Engineer: What is the target, and where does the binder sit on it?

Analyst: It is a DUF4188 domain-containing protein. The site is a largely hydrophobic helical face with a neighbouring aromatic loop and strand residues at its edges. Nothing here is measured in a lab: every structure and every outcome is a computed prediction.

Engineer: The target sequence is: MSARRVQGWVPDFSGYPDLVVMYLGMRVRSLRGLKTAIFIGPPIDRAGAARPDGLLHYENRIVYQFFPFHVGMRWYWRDMESLEAWARTEPHRTWWMRFTQDAQGVGIWHETYHMRGGMEAIYTTPDTHPGFGGFMPVMPARGTMASRHQHHAASDLSDLPEPSGPERDAA

Our starting design, a 75-residue minibinder, is: PRLRLLSREVREYELGDERVESVVEIYRDEDTGDIYIFMAEYEIDTGEIIVLVFVNGNVVVINLEELRRFLRELL

The predicted pose of the binder on its target:
């Protein structure tokens, strides 16, 4: 009758050595900007639904807040080359060109994450999760991933090699 | 569909030089579990209004004409 323990679950990243995640948001800065954020939604949905080469998974319409409206998305690419190839084509090429000439009442930000250097995730249930868990196999964690990181967080961070992991960091 | 109100918030604030009143209502469909979000943005000085409806995070309505059609079909 031992107490129930929390079982960790992790994605199997082994099939995704070059994974690139694009994380983007559009912050409304005027009423015109609200129209912009809304009208770009359906074309973006269609672009993802077309399954461009190298697009592994996408999550649109992440609402960060309502007051003022701020919405975003996460797109998951096989590699940077696939993302760049898509970014140079329509409709993205025209969207970007328009935004560089006219902000259209919005603020845009985006962040690009690369598998080089590693990625990690932990889930405390075996449910289907958004993000990596939406398209990668998920498996039971060996041990407690959070505990390992917590064990190292305070005392050993100064000892992390500048190249600690696999020397996949930039030089 | 049986919509139960979960939340209603009204805010008034400035977006740049525009004064805006914003209303957001969140409902749960008790039969399906779907989440409906109704959002109206009203520009106080001009009376311009933008209306949105989200179903489970997907926008399905973007103006008053579409809202009227949507509500008719929901019945």
């Amino acid at each position: 009758m031992s107490a129930r323990r929390v079982q960790g679950w992790v994605p199997d990243f082994s099939g995704y050595p070059d994974l690139v995640v694009m994380y983007l948001g559009m912050r409304v800065r005027s009423l015109r900007g609200l129209k912009t954020a809304i009208f770009i939604g359906p074309p973006i949905d269609r672009a993802g639904a077309a399954r461009p080469d190298g697009l592994l998974h996408y999550e649109n319409r992440i609402v960060y807040q309502f007051f003022p409206f701020h919405v975003g998305m996460r797109w998951y690419w096989r590699d940077m080359e696939s993302l760049e190839a898509w970014a140079r084509t329509e409709p993205h090429r025209t969207w970007w060109m328009r935004f560089t000439q006219d902000a259209q009442g919005v603020g845009i930000w985006h962040e690009t994450y690369h598998m080089r250097g590693g990625m990690e995730a932990i889930y405390t249930t075996p449910d289907t999760h958004p993000g990596f868990g939406g398209f990668m196999p998920v498996m039971p964690a060996r041990g407690t991933m959070a505990s390992r990181h917590q064990h190292h967080a305070a005392s050993d961070l100064s000892d992390l090699p500048e190249p600690s992991g696999p020397e996949r960091d930039a030089a | 569909p049986r919509l139960r109100l979960l939340s209603r918030e009204v805010r008034e604030y400035e977006l740049g030089d525009e004064r805006v009143e914003s209303v957001v209502e969140i409902y749960r469909d008790e039969d399906t579990g779907d989440i409906y979000i109704f959002m109206a943005e009203y520009e106080i000085d001009t009376g311009e209004i933008i209306v949105l409806v989200f179903v489970n995070g997907n926008v399905v309505v973007i103006n008053l004409e579409e809202l009227r059609r949507f509500l008719r079909e929901l019945l």

How do they meet?

Analyst: The binder lays a sheet across the site. Its E9, R11, Y13, S22 and V24 gather around target F67, while its I37 and M39 touch target F66. On the helical side, binder I50, L52 and I62 cover target L31, L34, K35, I38 and F39. Every change is to the binder, and each mutant is compared with the template, the best design so far.

Engineer: Are L52->A, G57->N and I62->S together good or bad for binding?

Analyst: Good, by the prediction. In strand 4, A52 still packs against target I38, as leucine does. Loop residue S62 gives up I38 but keeps target F39. Position 57, also in a loop, goes from grazing target R61 to hydrogen-bonding with it through the backbone. Binder F54 shifts from target F69 to R61, and binder E48 loses its salt bridge to K35. Smaller side chains may let the sheet settle against the helix, though no change can be credited alone. This becomes the template.

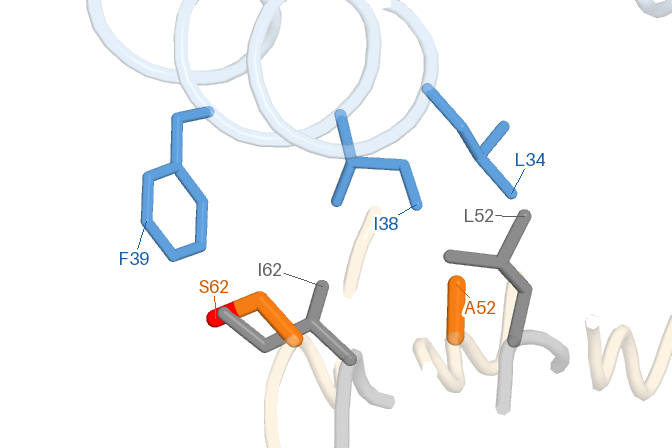
I62->S and L52->A beside target L34, I38 and F39, with old side chains gray, new ones orange and target residues blue. Only one of the repeated predictions is pictured each time, with dashes for its possible hydrogen bonds; some don't hold up in repeat predictions, and the text doesn't count them.

Engineer: If we built I50->V, would it beat the template?

Analyst: Most likely, yes: it is predicted to bind better. This strand 4 position touches target L31, L34 and K35 with either side chain, and binder E18 adds a contact with target S30. Valine keeps the branched, greasy shape that suits a strand and is one carbon smaller, so it may simply fit more easily. V50 joins the template.

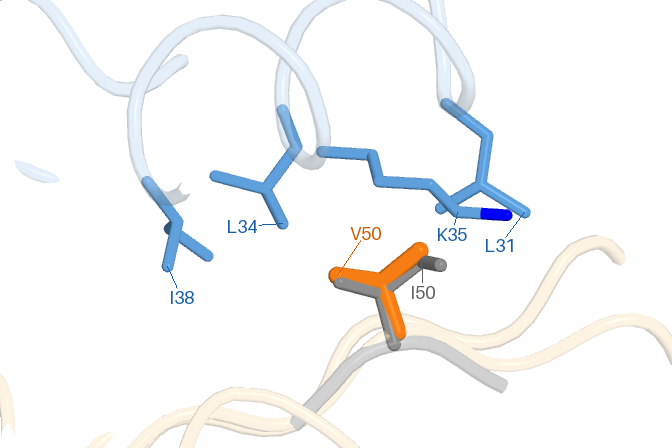
I50->V with target L31, L34, K35 and I38.

Engineer: Rank M39->L, N57->G and V59->F against the template. Which binds more strongly?

Analyst: The template is predicted to. In strand 3, binder M39 reaches target F66 and F69, whereas leucine touches L34 instead. G57 keeps the backbone hydrogen bond to R61, and F59 in strand 5 adds target I38 to valine's contact with P42. Losing the link to the aromatic loop is a plausible cost, but the changes aren't separated.

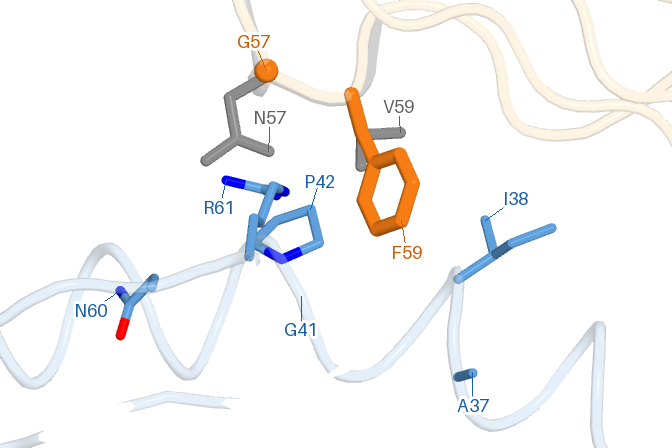
V59->F and N57->G near target I38, P42, N60 and R61.

Engineer: If we make L15->S, I26->W, M39->Y and E41->F, do we lose affinity?

Analyst: Yes, predicted affinity falls sharply, and the binder gets no reliable placement. In the template, L15 in strand 1 nestles against target V28, R29, S30 and P68, a patch that serine is probably too small to cover. The other changes put large rings in strands 2 and 3, facing target F66, F69, L31 and L34, where they might crowd the interface.

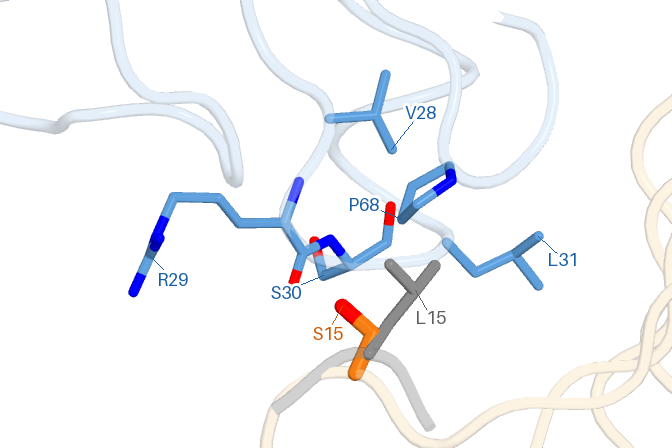
L15->S laid onto the earlier design's pose, with target V28, R29, S30, L31 and P68.

Engineer: With G16->A, E18->A and E41->A, does the binder hold on as well as before?

Analyst: No, it is modelled to hold less well. Loop residue A16 gains a backbone hydrogen bond with target R29, and binder D17 picks up S30. But in strand 2, alanine loses E18's contact with S30 and its hydrogen bond to the target L31 backbone. A41 hardly reaches L31 and L34, and binder L15 loses V28. The losses seem to outweigh the gains.

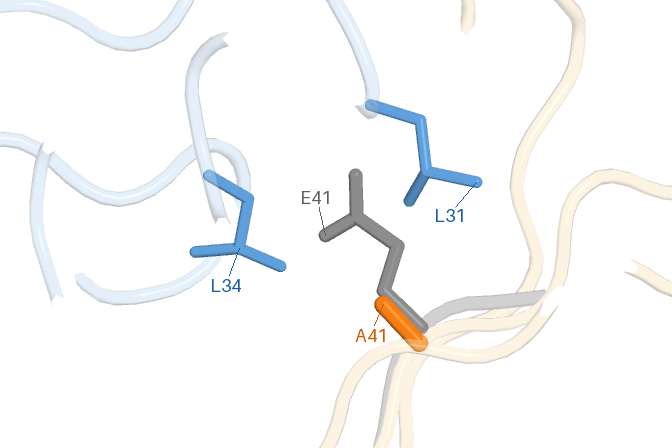
E41->A beside target L31 and L34.

Engineer: Could E41->T alone give a tighter hold?

Analyst: No, the predicted hold stays similar. Threonine rests on target L31 and L34 as glutamate does, while binder E18 loses its S30 contact. That suggests this strand 3 position can do without a negative charge. The template keeps E41.

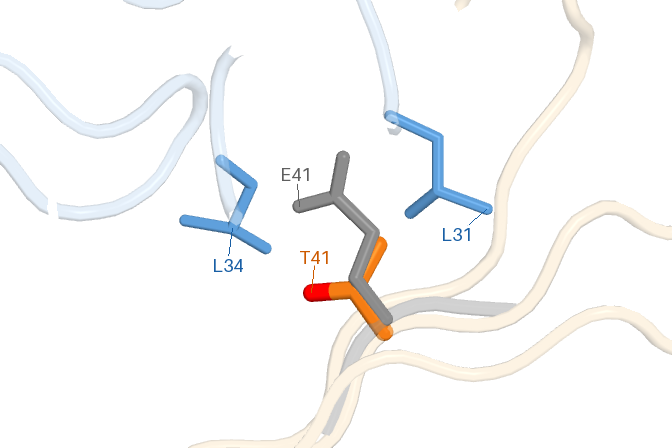
E41->T beside target L31 and L34.

Engineer: Good or bad for binding: R11->I, M39->I, E48->K and I49->V?

Analyst: Very bad, in the prediction, with no dependable bound structure. The template's R11 lies against target F67 and its M39 against F66 and F69, and isoleucine has less reach than either. In strand 4, E48 touches target L31 and I49 only brushes it. A lysine at 48 might also be repelled by nearby target K35.

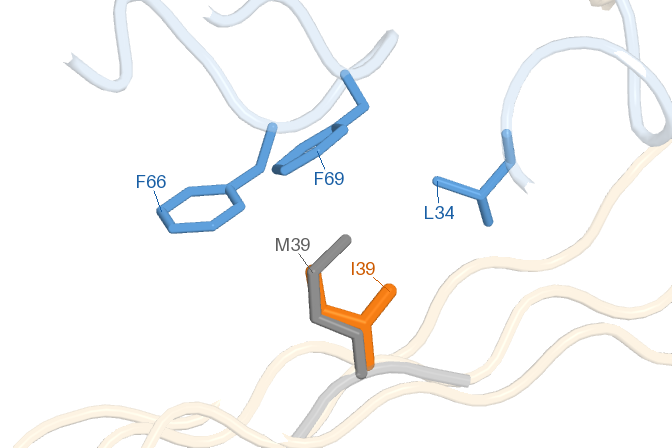
M39->I with target L34, F66 and F69.

Engineer: Would a mutant with M39->I, E41->I and F54->L outdo the template?

Analyst: Probably not; it is expected to fall far short. I39 keeps target F69 but loses F66, which binder I26 now touches. I41 still covers L31 and L34. In strand 4, L54 leaves target R61 and only skims F69. Binder N57 also loses its hydrogen bond to R61, and E18 its S30 contact. An aromatic ring at 54 may help hold the R61 edge in place.

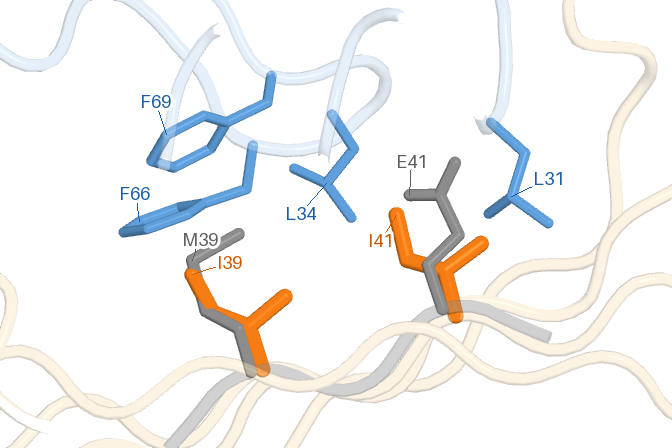
E41->I and M39->I with target L31, L34, F66 and F69.

Engineer: Which binds more strongly, the template or R11->F, A52->M and N57->T?

Analyst: The template, by a wide predicted margin, and the mutant's position is uncertain. The changes fall on the residues that meet target F67, I38 and R61, respectively. Methionine could overfill the space beside I38, but the starting design accommodates leucine there, so size alone is a doubtful explanation.

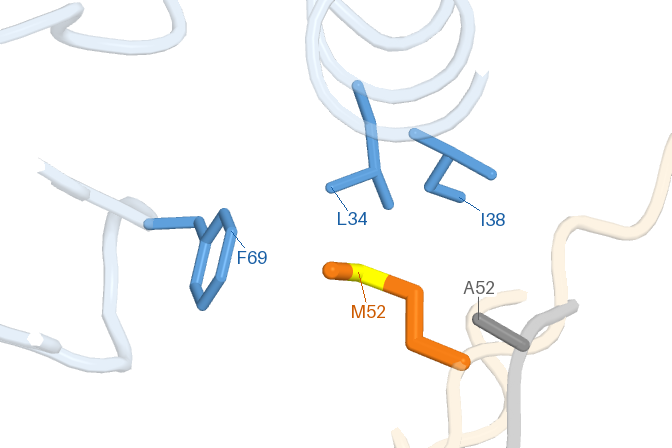
A52->M with target L34, I38 and F69.

Engineer: Do G16->I, V23->P, E41->D and N57->S cost us affinity?

Analyst: Yes, a great deal as computed, and no trustworthy pose emerges. In the template, G16 and V23 merely graze target R29 and F67, so the damage may be to the binder's own shape. Proline removes a backbone hydrogen-bond donor from strand 2, and isoleucine restricts a flexible loop. Aspartate also offers less carbon to target L31 and L34, while the effect of serine near R61 is unclear.

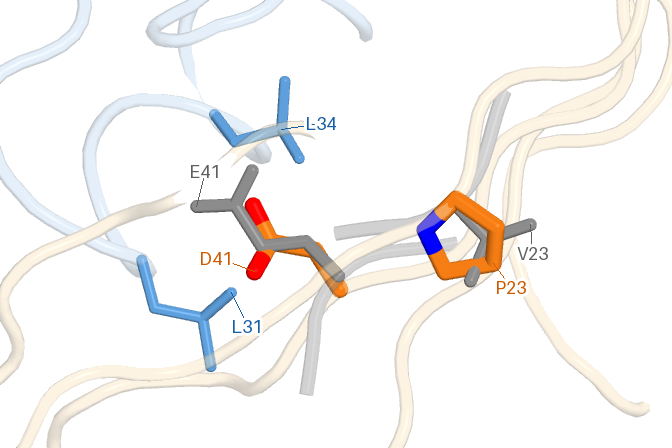
E41->D and V23->P laid onto the earlier design's pose, with target L31 and L34.

Engineer: Does a mutant with E18->W, V50->W and S62->V hold on as well as the template?

Analyst: No, its predicted hold is far weaker, with no convincing way to dock. Tryptophan at 18 cannot accept a hydrogen bond from the target L31 backbone as glutamate can. At 50, it puts a double ring where valine fits against L31, L34 and K35. Valine at 62, beside target F39, is a milder swap, so I suspect the tryptophans.

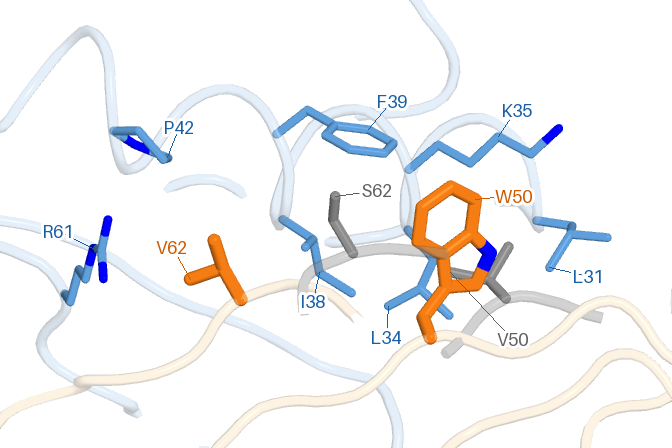
V50->W and S62->V with target L31, L34, K35, I38, F39, P42 and R61.

Engineer: Could E18->H, A52->F, N57->A and S62->Y tighten the hold?

Analyst: No, the modelled hold is much looser. H18 has no stable contact in place of glutamate's with target S30 and L31. F52 adds L34 to I38, Y62 stays on F39, and A57 keeps the backbone bond to R61. Meanwhile binder M39 loses target F66, and binder V59 loses P42. The new rings may prop the sheet away from its other partners.

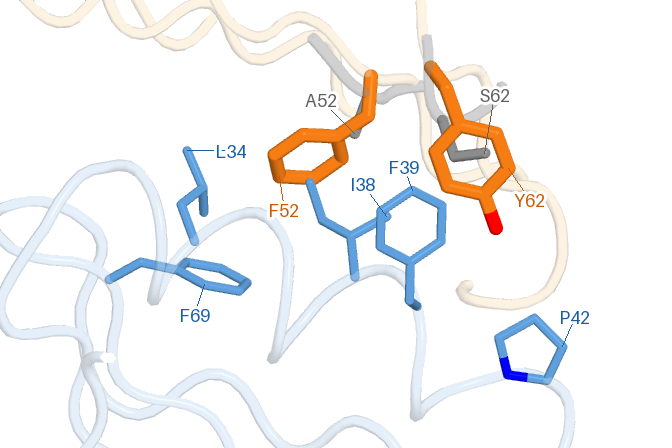
S62->Y and A52->F with target L34, I38, F39, P42 and F69.

Engineer: Are E9->R, L15->I, G16->Y and M39->Q good or bad for binding?

Analyst: Predicted to be very bad, and the complex is too uncertain to read contacts from. In the template, E9 in strand 1 touches target F67, while L15 and G16 sit by R29. The mutant reverses the first one's charge and reshapes the other two. Glutamine also puts a polar amide where methionine meets target F66 and F69. Any of these could contribute.

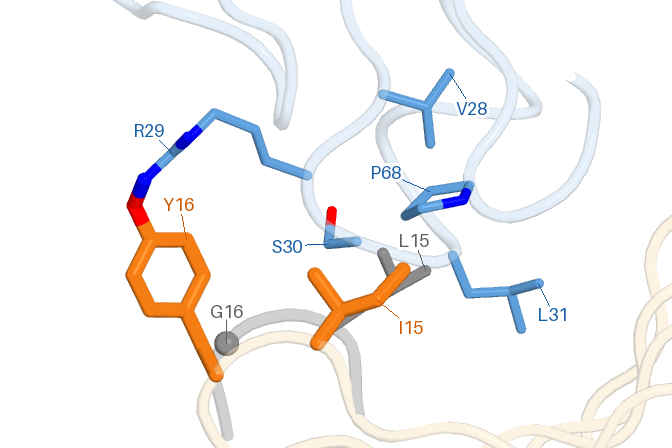
L15->I and G16->Y with target V28, R29, S30, L31 and P68.

Engineer: Suppose we built E41->L, V50->W and S62->F. Would that beat the template?

Analyst: Probably not; its predicted binding is far weaker. L41 keeps target L31 and L34, and F62 spreads from F39 onto I38 and P42. However, W50 loses L31, as does binder E48. Binder E18 and E43 now lean on L31, but E18 loses its hydrogen bond there and its S30 contact. Extra bulk seems to disturb the fit around L31 despite the added packing.

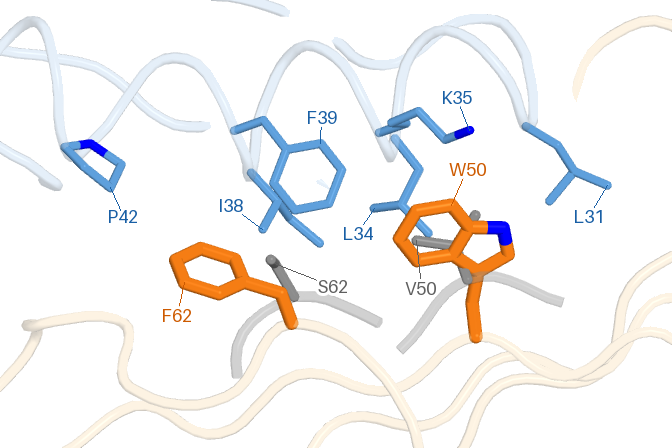
V50->W and S62->F with target L31, L34, K35, I38, F39 and P42.

Engineer: How do E41->T, I44->L, F54->Y and V59->L rank against the template?

Analyst: The mutant appears stronger in the prediction. L59 extends from target P42 onto I38, and Y54 keeps a ring against R61. T41 keeps L31 and L34, binder E18 loses S30, and loop position 44 has no lasting target contact either way. Since E41->T is neutral alone, the gain probably involves the others. Reaching I38 can't be the whole story, because F59 does so in a weaker mutant. All four changes enter the template.

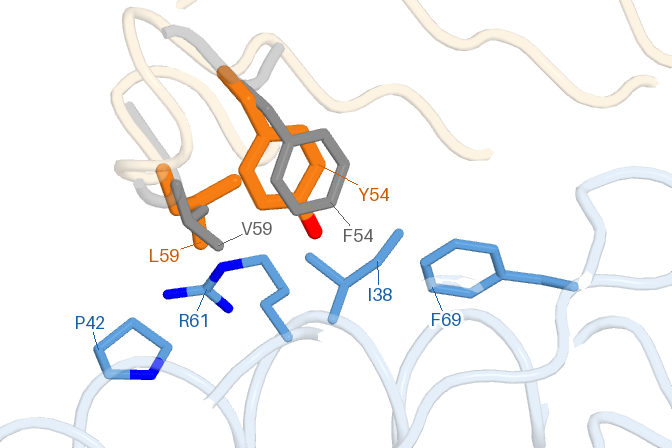
V59->L and F54->Y with target I38, P42, R61 and F69.

Engineer: Do we lose affinity with R11->E, Y13->N, L15->G and N57->K?

Analyst: Yes, computed affinity drops steeply, and no credible pose is found. The template's R11, Y13 and L15 form a strand 1 surface that covers target F67, P68 and V28 through S30. Smaller or more polar replacements would strip much of that cover. Lysine at 57 also brings a positive charge next to target R61.

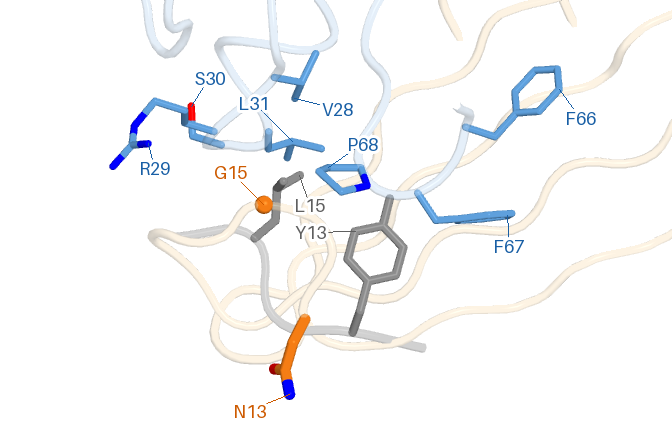
L15->G and Y13->N with target V28, R29, S30, L31, F66, F67 and P68.

Engineer: With E43->D, N58->K and R69->E, does the binder hold on as well as before?

Analyst: Yes, about as well, by the prediction. The shorter D43 in strand 3 only brushes target L31, where glutamate packs against it. K58 in strand 5 newly grazes target R61, and position 69 in the binder's helix stays clear of the target. These positions look peripheral, and the template is unchanged.

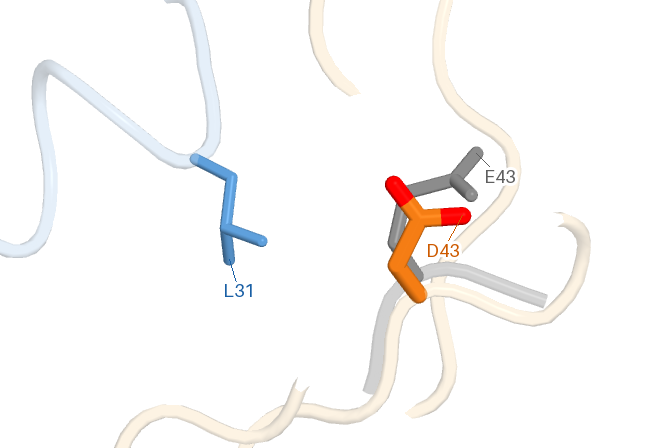
E43->D beside target L31.

Engineer: Which design is best overall?

Analyst: The one carrying E41->T, I44->L, I50->V, L52->A, F54->Y, G57->N, V59->L and I62->S. It is predicted to bind far better than the start, with a confidently modelled interface.

Its sequence is: PRLRLLSREVREYELGDERVESVVEIYRDEDTGDIYIFMATYELDTGEIVVAVYVNNNLVVSNLEELRRFLRELL

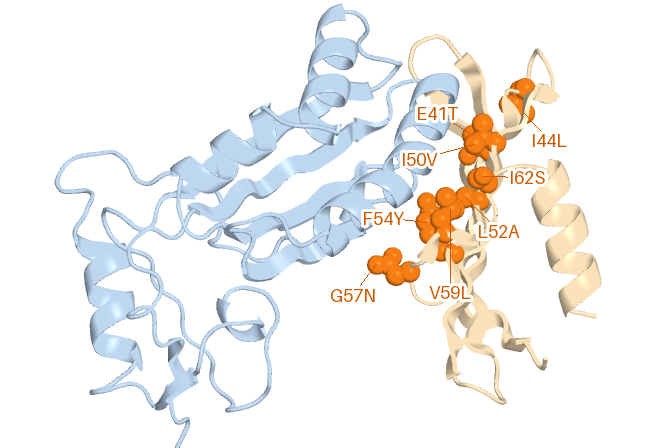
The final complex, with the target pale blue, the binder pale orange and side chains that differ from the start as orange spheres.

Engineer: So what does this target want from a binder?

Analyst: The predictions favor modest side chains facing the target helix: binder V50 on L31, L34 and K35, A52 on I38, and S62 on F39. Threonine or glutamate serves at binder 41, and leucine at 59 bridges target I38 and P42. At target R61, they favor a ring at binder 54 and a backbone hydrogen bond from 57.

They also favor keeping binder R11, Y13 and L15 over the target's F67, P68 and R29 region, flexible M39 against F66 and F69, and E18 bonded to the L31 backbone. Every mutant replacing one of these is predicted to be weaker, though always alongside other changes. With the same caveat, they argue against large rings at binder 50, 52 and 62, proline in strand 2, and positive charges facing target K35 or R61 from binder 48 or 57.